Engineer: The starting design is a 67-residue minibinder against an MmcQ-like protein from Clostridiaceae.

Target: MSENYRDMIIGHALSKKRAVSSFPFDDTTEVFKVSGRIFMLVNKEEPFEISLKCDPQRAVELRSMFGFIRPGYHLNKKHWITVAVEGSMGIGFYEELIDHSYQQVVNKLTKSEKDELRDTE

Starting binder: SYIAELIERLREAGFSPEAIRIMQRPEHRSLNENYARKLAGASPDEREAVLREFLGYAAALLEIVEN

In silico complex, binder last:
């Protein structure tokens, strides 16, 4: 189950415009970027967790609503959430959080970076 | 030392004293030592690539810590 969700989550993140990934820390943490800015981290080892940028108010709300959403280790706790990927939620739940994270990062890009991103097809 | 070389490369690349201090926190030590070992094992032709990778790691780490 989690293996299927892993492929779907990674595929969804890489489907975002100009998204790329790399392993800057070690060979177990995959880091996803747009315009040089990080929007998702995935731990390849168990437990399967993803870390995402999140609006600070929404992050507080999500952590209060869901036990599987927590502040991330090493991460700025105001702007990031870490989500354990469990079978109780449908894939769309994680896809929406990925979209939210991507948009949070894109919203903070410089005008030049936004123009560059928008101009590609 | 190789650690000292890594720290000097951060300074040369324009990382602030505070950023360098964050990089040296105990929770990041094992990853920094990983790069020190890579540098120690690198041939002369490989050294610049290892240092470039270290700068990428530093930038990524600081981004998730600070932002």
């Amino acid at each position: 189950m989690s293996e299927n969700y892993r492929d779907m989550i990674i595929g969804h993140a890489l489907s975002k415009k100009r998204a790329v990934s790399s392993f800057p820390f070690d060979d177990t943490t995959e880091v996803f970027k747009v315009s040089g800015r990080i929007f998702m981290l995935v731990n390849k080892e168990e437990p399967f967790e993803i870390s995402l940028k999140c609006d600070p108010q929404r992050a507080v709300e999500l952590r209060s609503m869901f036990g599987f959403i927590r502040p991330g280790y090493h991460l700025n706790k105001k702007h990031w959430i870490t989500v354990a990927v469990e079978g109780s939620m449908g894939i769309g739940f994680y896809e929406e959080l990925i979209d939210h994270s991507y948009q949070q990062v894109v919203n903070k890009l410089t005008k030049s970076e936004k123009d560059e991103l928008r101009d590609t097809e | 030392s190789y650690i000292a070389e890594l720290i000097e490369r951060l300074r040369e690349a324009g990382f602030s004293p505070e950023a360098i201090r964050i990089m040296q926190r105990p929770e990041h030590r094992s990853l920094n030592e990983n790069y020190a070992r890579k540098l120690a094992g690198a041939s002369p032709d490989e050294r610049e690539a290892v240092l470039r990778e270290f700068l990428g790691y530093a930038a990524a780490l600081l981004e998730i810590v600070e932002n």

How does it sit?

Analyst: It has no reliably predicted position on the target. All structures and outcomes here come from computation, not from experiment.

Engineer: Does replacing binder Glu27 with Pro, in helix 3, weaken binding?

Analyst: Glu27 has no dependable contacts to compare. Predicted binding is in fact far stronger, and Pro27 is kept. Its ring rests against target His74, which may help settle the binder in one position.

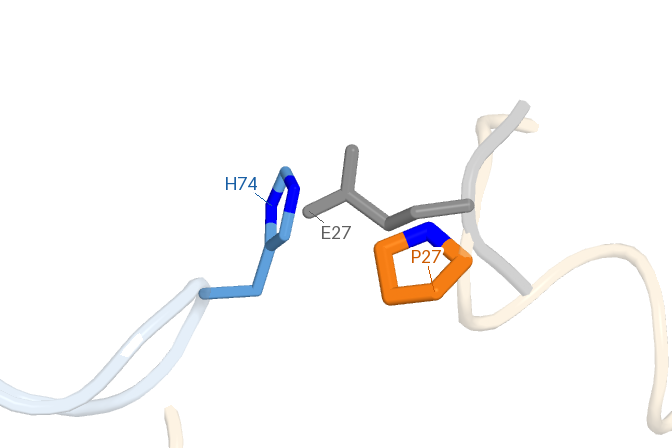
Glu27 to Pro beside target His74, with the old binder overlaid on the new pose, the old side chain gray, the new orange and target residues blue. In every panel, a dashed line is a polar contact in that particular model; a bond that most other predictions lack is treated as absent in the text.

Engineer: Where does a design with Pro26 to Gln, Leu61 to Phe and Glu63 to Gln stand?

Analyst: Loop residue Pro26 grazes target His74. In helix 4, Leu61 packs against target Phe25 and Ile38, and Glu63 forms a salt bridge with target Arg37. The design is predicted to fall behind the best design so far and is dropped. Phe61 adds target Pro24 and Val31, but Gln63 loses the bridge; their effects cannot be separated.

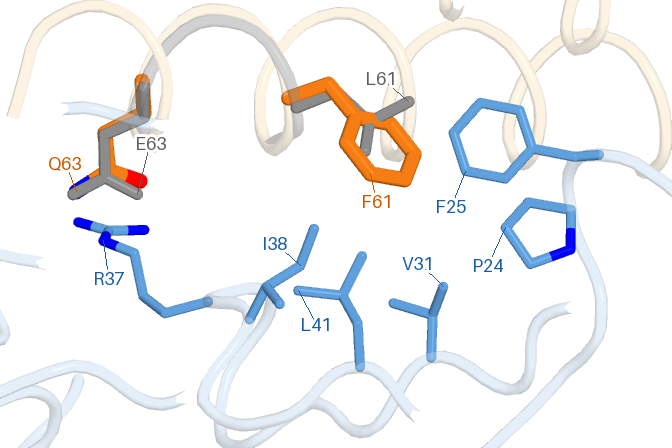
Leu61 to Phe and Glu63 to Gln, with target Pro24, Phe25, Val31, Arg37 and Ile38.

Engineer: Does Leu61 to Glu favour or disfavour binding?

Analyst: Leu61 lies against target Phe25 and Ile38. The replacement strongly disfavours predicted binding, so leucine stays. No reliable pose remains, probably because burying a charge against those nonpolar side chains is costly.

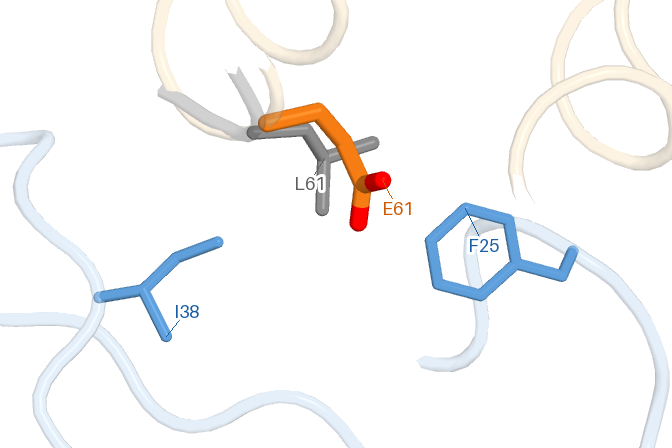
Leu61 to Glu, with target Phe25 and Ile38.

Engineer: Is the binder weaker with His28 to Phe, in helix 3?

Analyst: His28 only brushes target Phe25 and His74. The prediction is stronger binding, and Phe28 carries forward. It packs against target Phe25, suggesting that a nonpolar side chain suits this spot. Binder Asn67 also gains a backbone hydrogen bond to target His79.

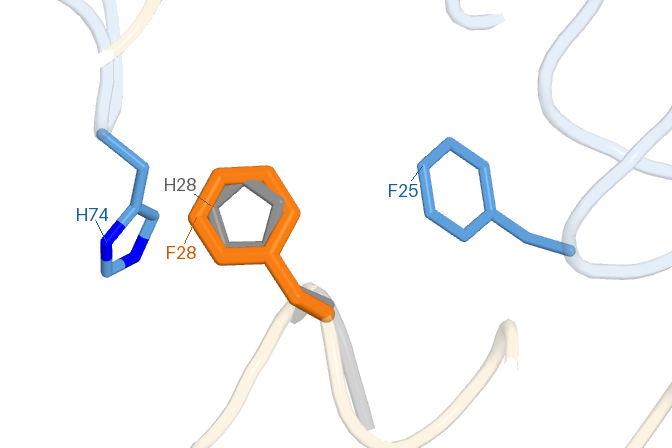
His28 to Phe, with target Phe25 and His74.

Engineer: Where does Glu63 to Leu place the design?

Analyst: Glu63 pairs with target Arg37. The design is computed to be far behind and is discarded. Leu63 hardly reaches the arginine, and binder Phe28 and Asn67 lose their contacts with target Phe25 and His79. Negative charge near that arginine may be useful.

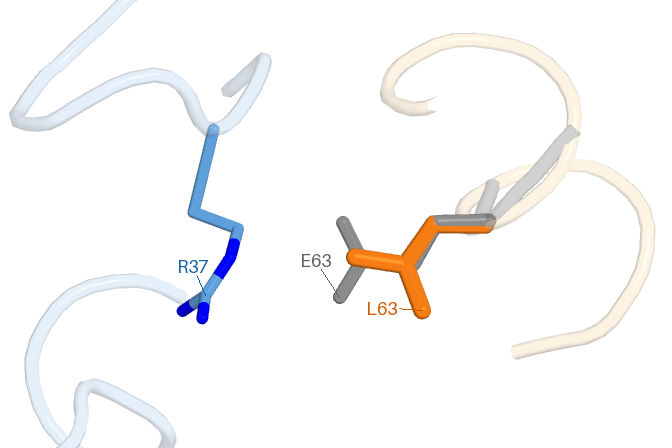
Glu63 to Leu, with target Arg37.

Engineer: Does Ala60 to Tyr, in helix 4, help or hinder?

Analyst: Ala60 sits against target Ile38, on a strand. Tyrosine greatly hinders modelled binding and is not kept. The binder loses its dependable placement, plausibly because the ring has no room there.

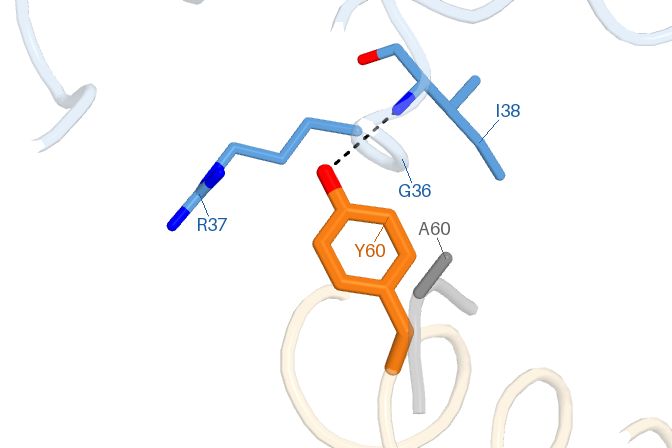
Ala60 to Tyr, with target Gly36, Arg37 and Ile38.

Engineer: Do Asn34 to Ser, Ile64 to Val and Glu66 to Arg weaken binding?

Analyst: Asn34, in helix 3, contacts target Pro24 and Phe25 and hydrogen-bonds to that proline's backbone. Ile64, in helix 4, nestles against target Ile38, Leu75 and Trp80. Both it and loop residue Glu66 make backbone hydrogen bonds to target Asn76. Yes, predicted binding is weaker, so none is kept. The new residues retain most of those contacts, but binder Phe28 and Ser30 come away from target Phe25, and the bond to target His79 goes. No single replacement can be blamed.

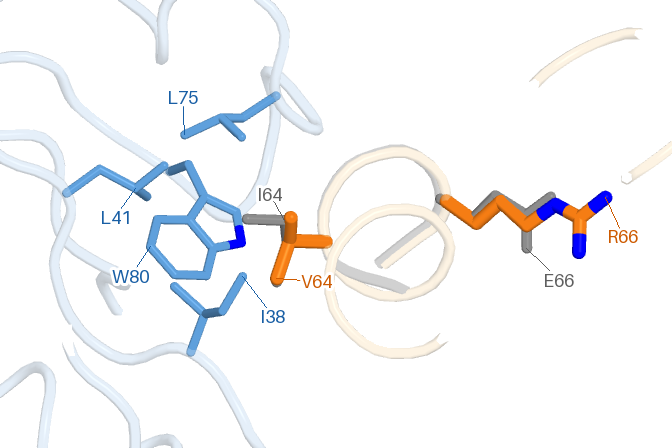
Ile64 to Val and Glu66 to Arg, with target Ile38, Leu41, Leu75 and Trp80.

Engineer: How does a design with Asn34 to Ile, Ala60 to Arg and Ile64 to Trp compare?

Analyst: Asn34 holds the target's Pro24 loop, while Ala60 and Ile64 meet target Ile38. It is predicted to trail the best design so far by a wide margin and is set aside. No trustworthy pose emerges. Losing a hydrogen-bonding side chain and adding bulk could both contribute.

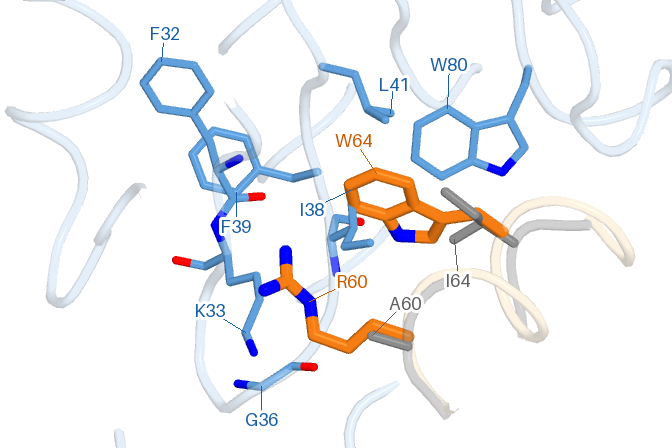
Ile64 to Trp and Ala60 to Arg, overlaid on the earlier pose, with target Lys33, Ile38, Leu41 and Trp80.

Engineer: Is Ala60 to Val favourable or unfavourable?

Analyst: Alanine's methyl group meets target Ile38. Valine is strongly unfavourable in the prediction, so alanine stays. Val60 still touches that isoleucine, but binder Phe28, Tyr57 and Asn67 lose contacts with target Phe25, Val31 and His79, respectively. Even modest extra bulk seems to shift the binder.

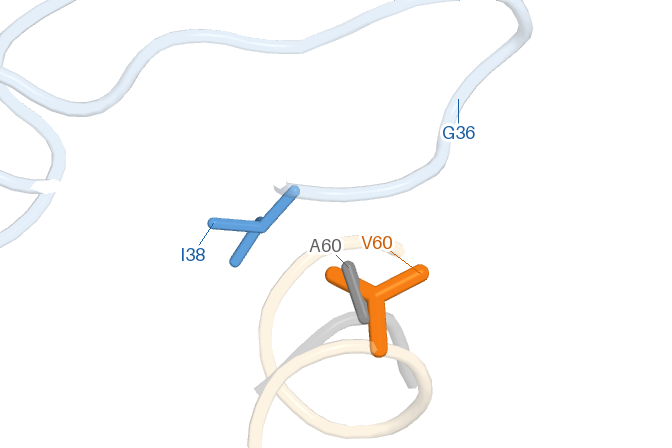
Ala60 to Val, with target Gly36 and Ile38.

Engineer: Is binding weaker with Phe28 to His, Asn32 to Phe and Tyr57 to Phe?

Analyst: Phe28 leans on target Phe25, and Asn32, also in helix 3, has no lasting contact. Tyr57, in helix 4, hydrogen-bonds to target Ser22 and packs against target Pro24, Val31 and Lys33. Yes, binding is expected to be much weaker, and all three are dropped. His28 makes only glancing contact, Phe57 packs without the hydrogen bond, and binder Leu61 leaves target Ile38. Which loss matters is unresolved.

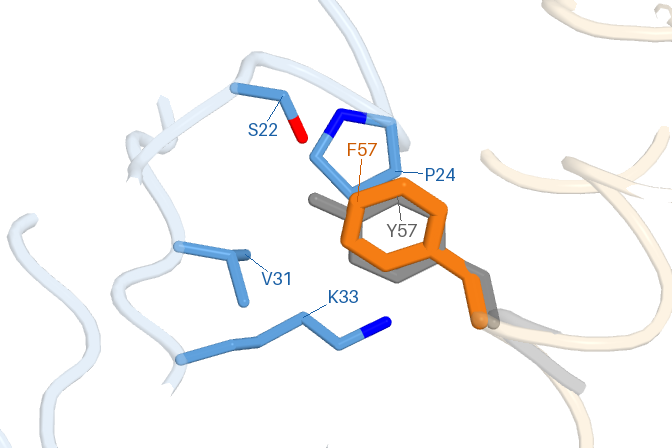
Tyr57 to Phe, with target Ser22, Pro24, Val31 and Lys33.

Engineer: Where do Ala60 to Arg, Ile64 to Phe and Val65 to Ala leave the design?

Analyst: Ala60 and Ile64 cover the patch around target Ile38, and loop residue Val65 pairs backbones with target Asn76. The prediction puts it far behind, so nothing carries forward. Its placement is uncertain, perhaps through crowding at that patch.

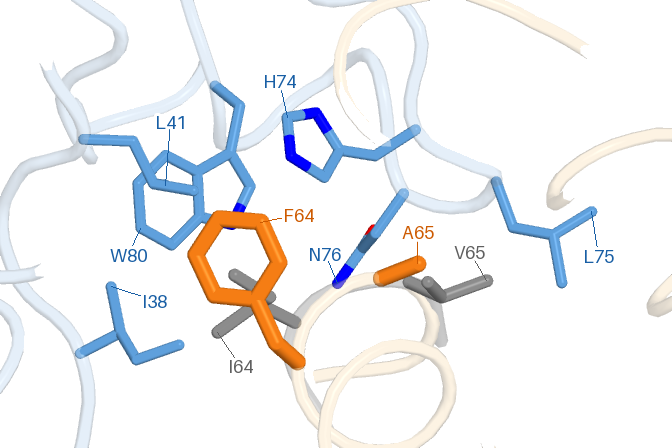
Ile64 to Phe and Val65 to Ala, with target Ile38, Leu75, Asn76 and Trp80.

Engineer: Does Ala60 to Arg alone favour binding?

Analyst: The contact at stake is again target Ile38. Arginine heavily disfavours computed binding and is rejected. It suffices to remove the reliable pose, which fits a space too tight for a long, charged side chain.

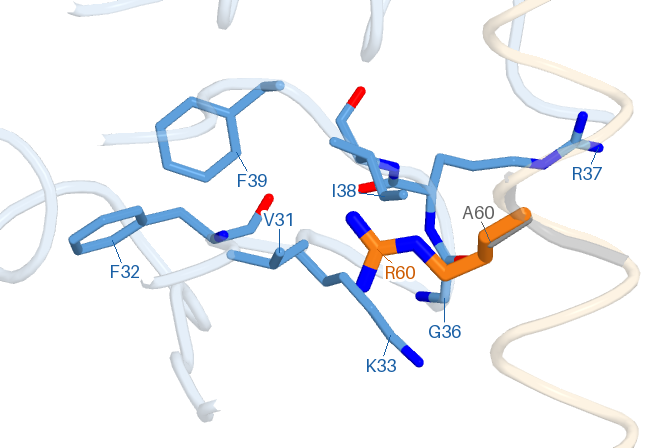
Ala60 to Arg, overlaid on the earlier pose, with target Lys33, Gly36, Arg37 and Ile38.

Engineer: Do Glu18 to Arg, Tyr57 to Asp and Glu63 to Asp make a weaker binder?

Analyst: Glu18, in helix 2, has no regular partner. Tyr57 meets target Ser22, Pro24, Val31 and Lys33, and Glu63 bridges to target Arg37. The binder is predicted to be stronger, making this the best design so far. Asp57 still touches target Pro24 and forms a salt bridge with target Lys33. Asp63 keeps its charge but only skims the arginine, and Arg18 makes no stable contact.

Elsewhere, binder Ile64 gains target Leu41, binder Tyr35 leaves target Pro24, and binder Asn67 moves its backbone bond from target His79 to Lys53. The new charge pair is a plausible cause, though it is not isolated.

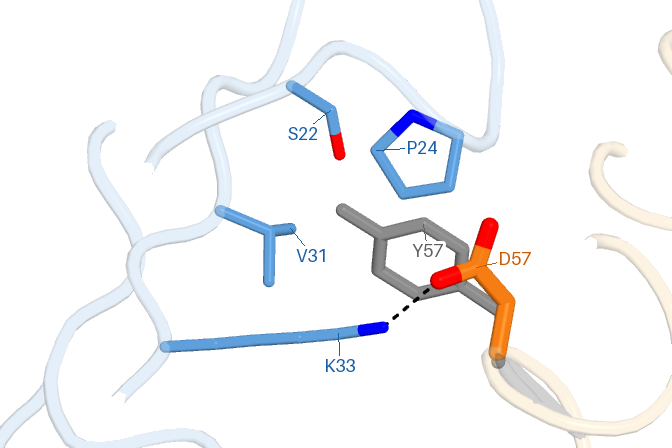
Tyr57 to Asp, with target Ser22, Pro24, Val31 and Lys33.

Engineer: Where does a design with Pro26 to Asp, Phe28 to Met and Asn67 to Thr stand?

Analyst: Pro26 grazes target His74, Phe28 rests on target Phe25, and terminal Asn67 bonds to target Lys53. It comes out ahead in the prediction, and all three are kept. Met28 only brushes the phenylalanine, and the other two hold no steady contact, so their own contacts don't explain the gain.

A rearrangement may. Binder Asn34 adds a hydrogen bond to the target's Phe23 backbone, while binder Glu66 pairs backbones with target His74 and packs against target Leu75. Binder Val65 and Glu66 give up their bonds to target Asn76, and Ile64 leaves target Leu41.

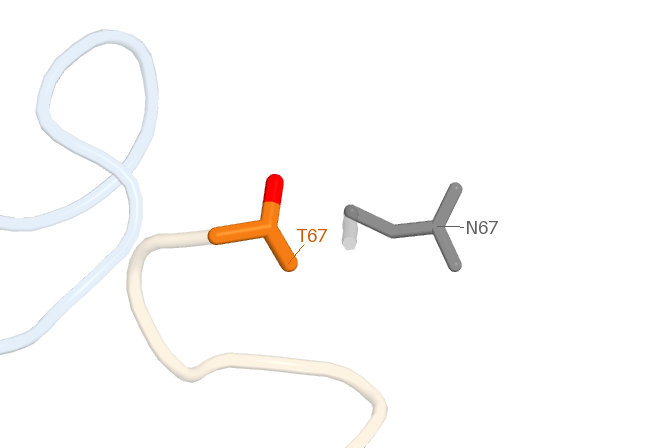
Asn67 to Thr, with the old binder overlaid on the new pose.

Engineer: Do Asn34 to Leu, Gly56 to Tyr and Ala60 to Val help or hinder?

Analyst: Asn34 bonds to the backbone of target Phe23 and Pro24. In helix 4, Gly56 skims target Lys33 and Ala60 meets target Ile38. Together the replacements severely hinder predicted binding and are discarded. There is no dependable pose. Val60 is already damaging alone in an earlier design, and leucine cannot make asparagine's side-chain hydrogen bonds.

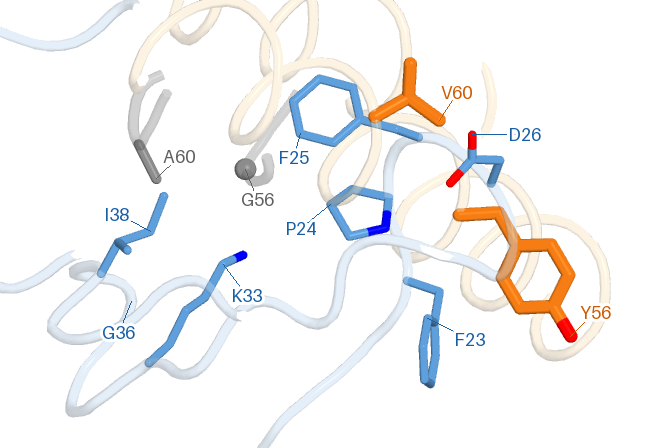
Gly56 to Tyr and Ala60 to Val, overlaid on the earlier pose, with target Pro24, Phe25, Lys33 and Ile38.

Engineer: Is binding weakened by Met28 to Arg, Ser30 to Thr and Leu31 to Phe?

Analyst: All three lie in helix 3 by target Phe25: Met28 grazes it, Ser30 packs against it, and Leu31 covers it and target Pro24. Yes, modelled binding is far weaker, and none is retained. Thr30 and Phe31 keep the same partners, while Arg28 has no steady one. These small contact differences don't explain so large a drop.

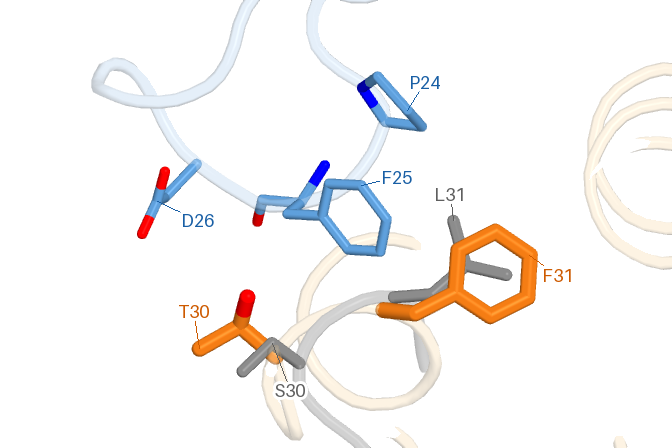
Leu31 to Phe and Ser30 to Thr, with target Pro24, Phe25 and Asp26.

Engineer: How does a design with Met28 to Ala, Leu31 to Phe and Ile64 to Leu compare?

Analyst: Met28 and Leu31 adjoin the target's Phe25 loop, and Ile64 fits against target Ile38, Leu75 and Trp80. It is predicted to be far behind and is dropped. It has no reliable placement. The side chains remain nonpolar, so shape may be the problem, though at which position is unclear.

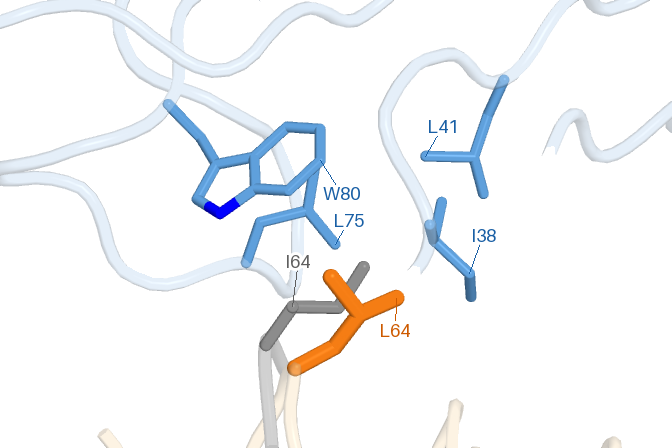
Ile64 to Leu, with target Ile38, Leu41, Leu75 and Trp80.

Engineer: Does Val65 to Ile favour or disfavour binding?

Analyst: Val65 now only brushes target His74, Leu75 and Asn76. The replacement is predicted to do neither, so valine stays. Ile65 touches them just as lightly, probably leaving its extra carbon little to do.

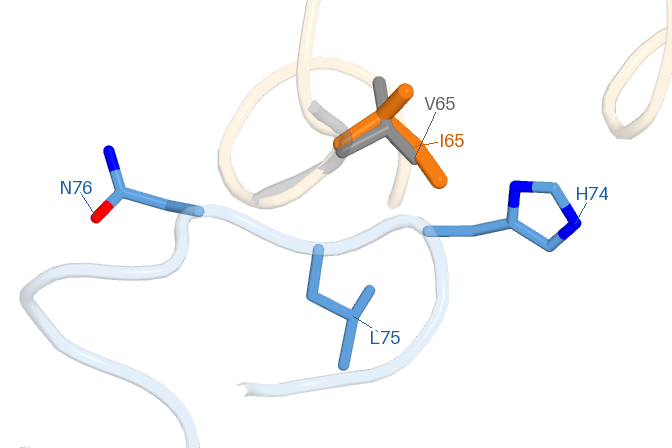
Val65 to Ile, with target His74, Leu75 and Asn76.

Engineer: Which design is best overall?

Analyst: The one carrying Arg18, Asp26, Pro27, Met28, Asp57, Asp63 and Thr67. It is predicted to bind far better than the start, with a confidently modelled interface.

Final binder: SYIAELIERLREAGFSPRAIRIMQRDPMRSLNENYARKLAGASPDEREAVLREFLGDAAALLDIVET

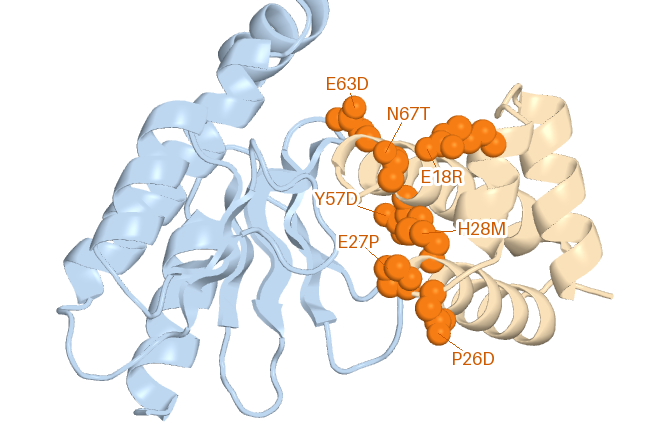
The final complex, with the target pale blue, the binder pale orange and side chains that differ from the start as orange spheres.

Engineer: What does this target want from a binder?

Analyst: The predictions favour close nonpolar packing edged by polar contacts. On binder helix 3, that means proline at 27 against target His74, the largest gain from a lone replacement. Small Ser30 and aliphatic Leu31 cover target Phe25, while Asn34 offers hydrogen bonds to that loop's backbone.

On helix 4, they favour tiny Ala60 against target Ile38, nonpolar Leu61 across target Phe25 and Ile38, and branched Ile64 against target Ile38, Leu75 and Trp80. Acidic Asp57 pairs with target Lys33, though its support comes from a combined design. Binder Ile64 and Glu66 pair backbones with target Asn76 and His74, and Glu66 also forms a salt bridge with target Lys77.

The predictions argue most directly against enlarging binder position 60, burying a charge at 61 or trading the acid at 63 for a neutral residue. Less certainly, they discourage reshaping positions 31 and 64 or making 34 nonpolar.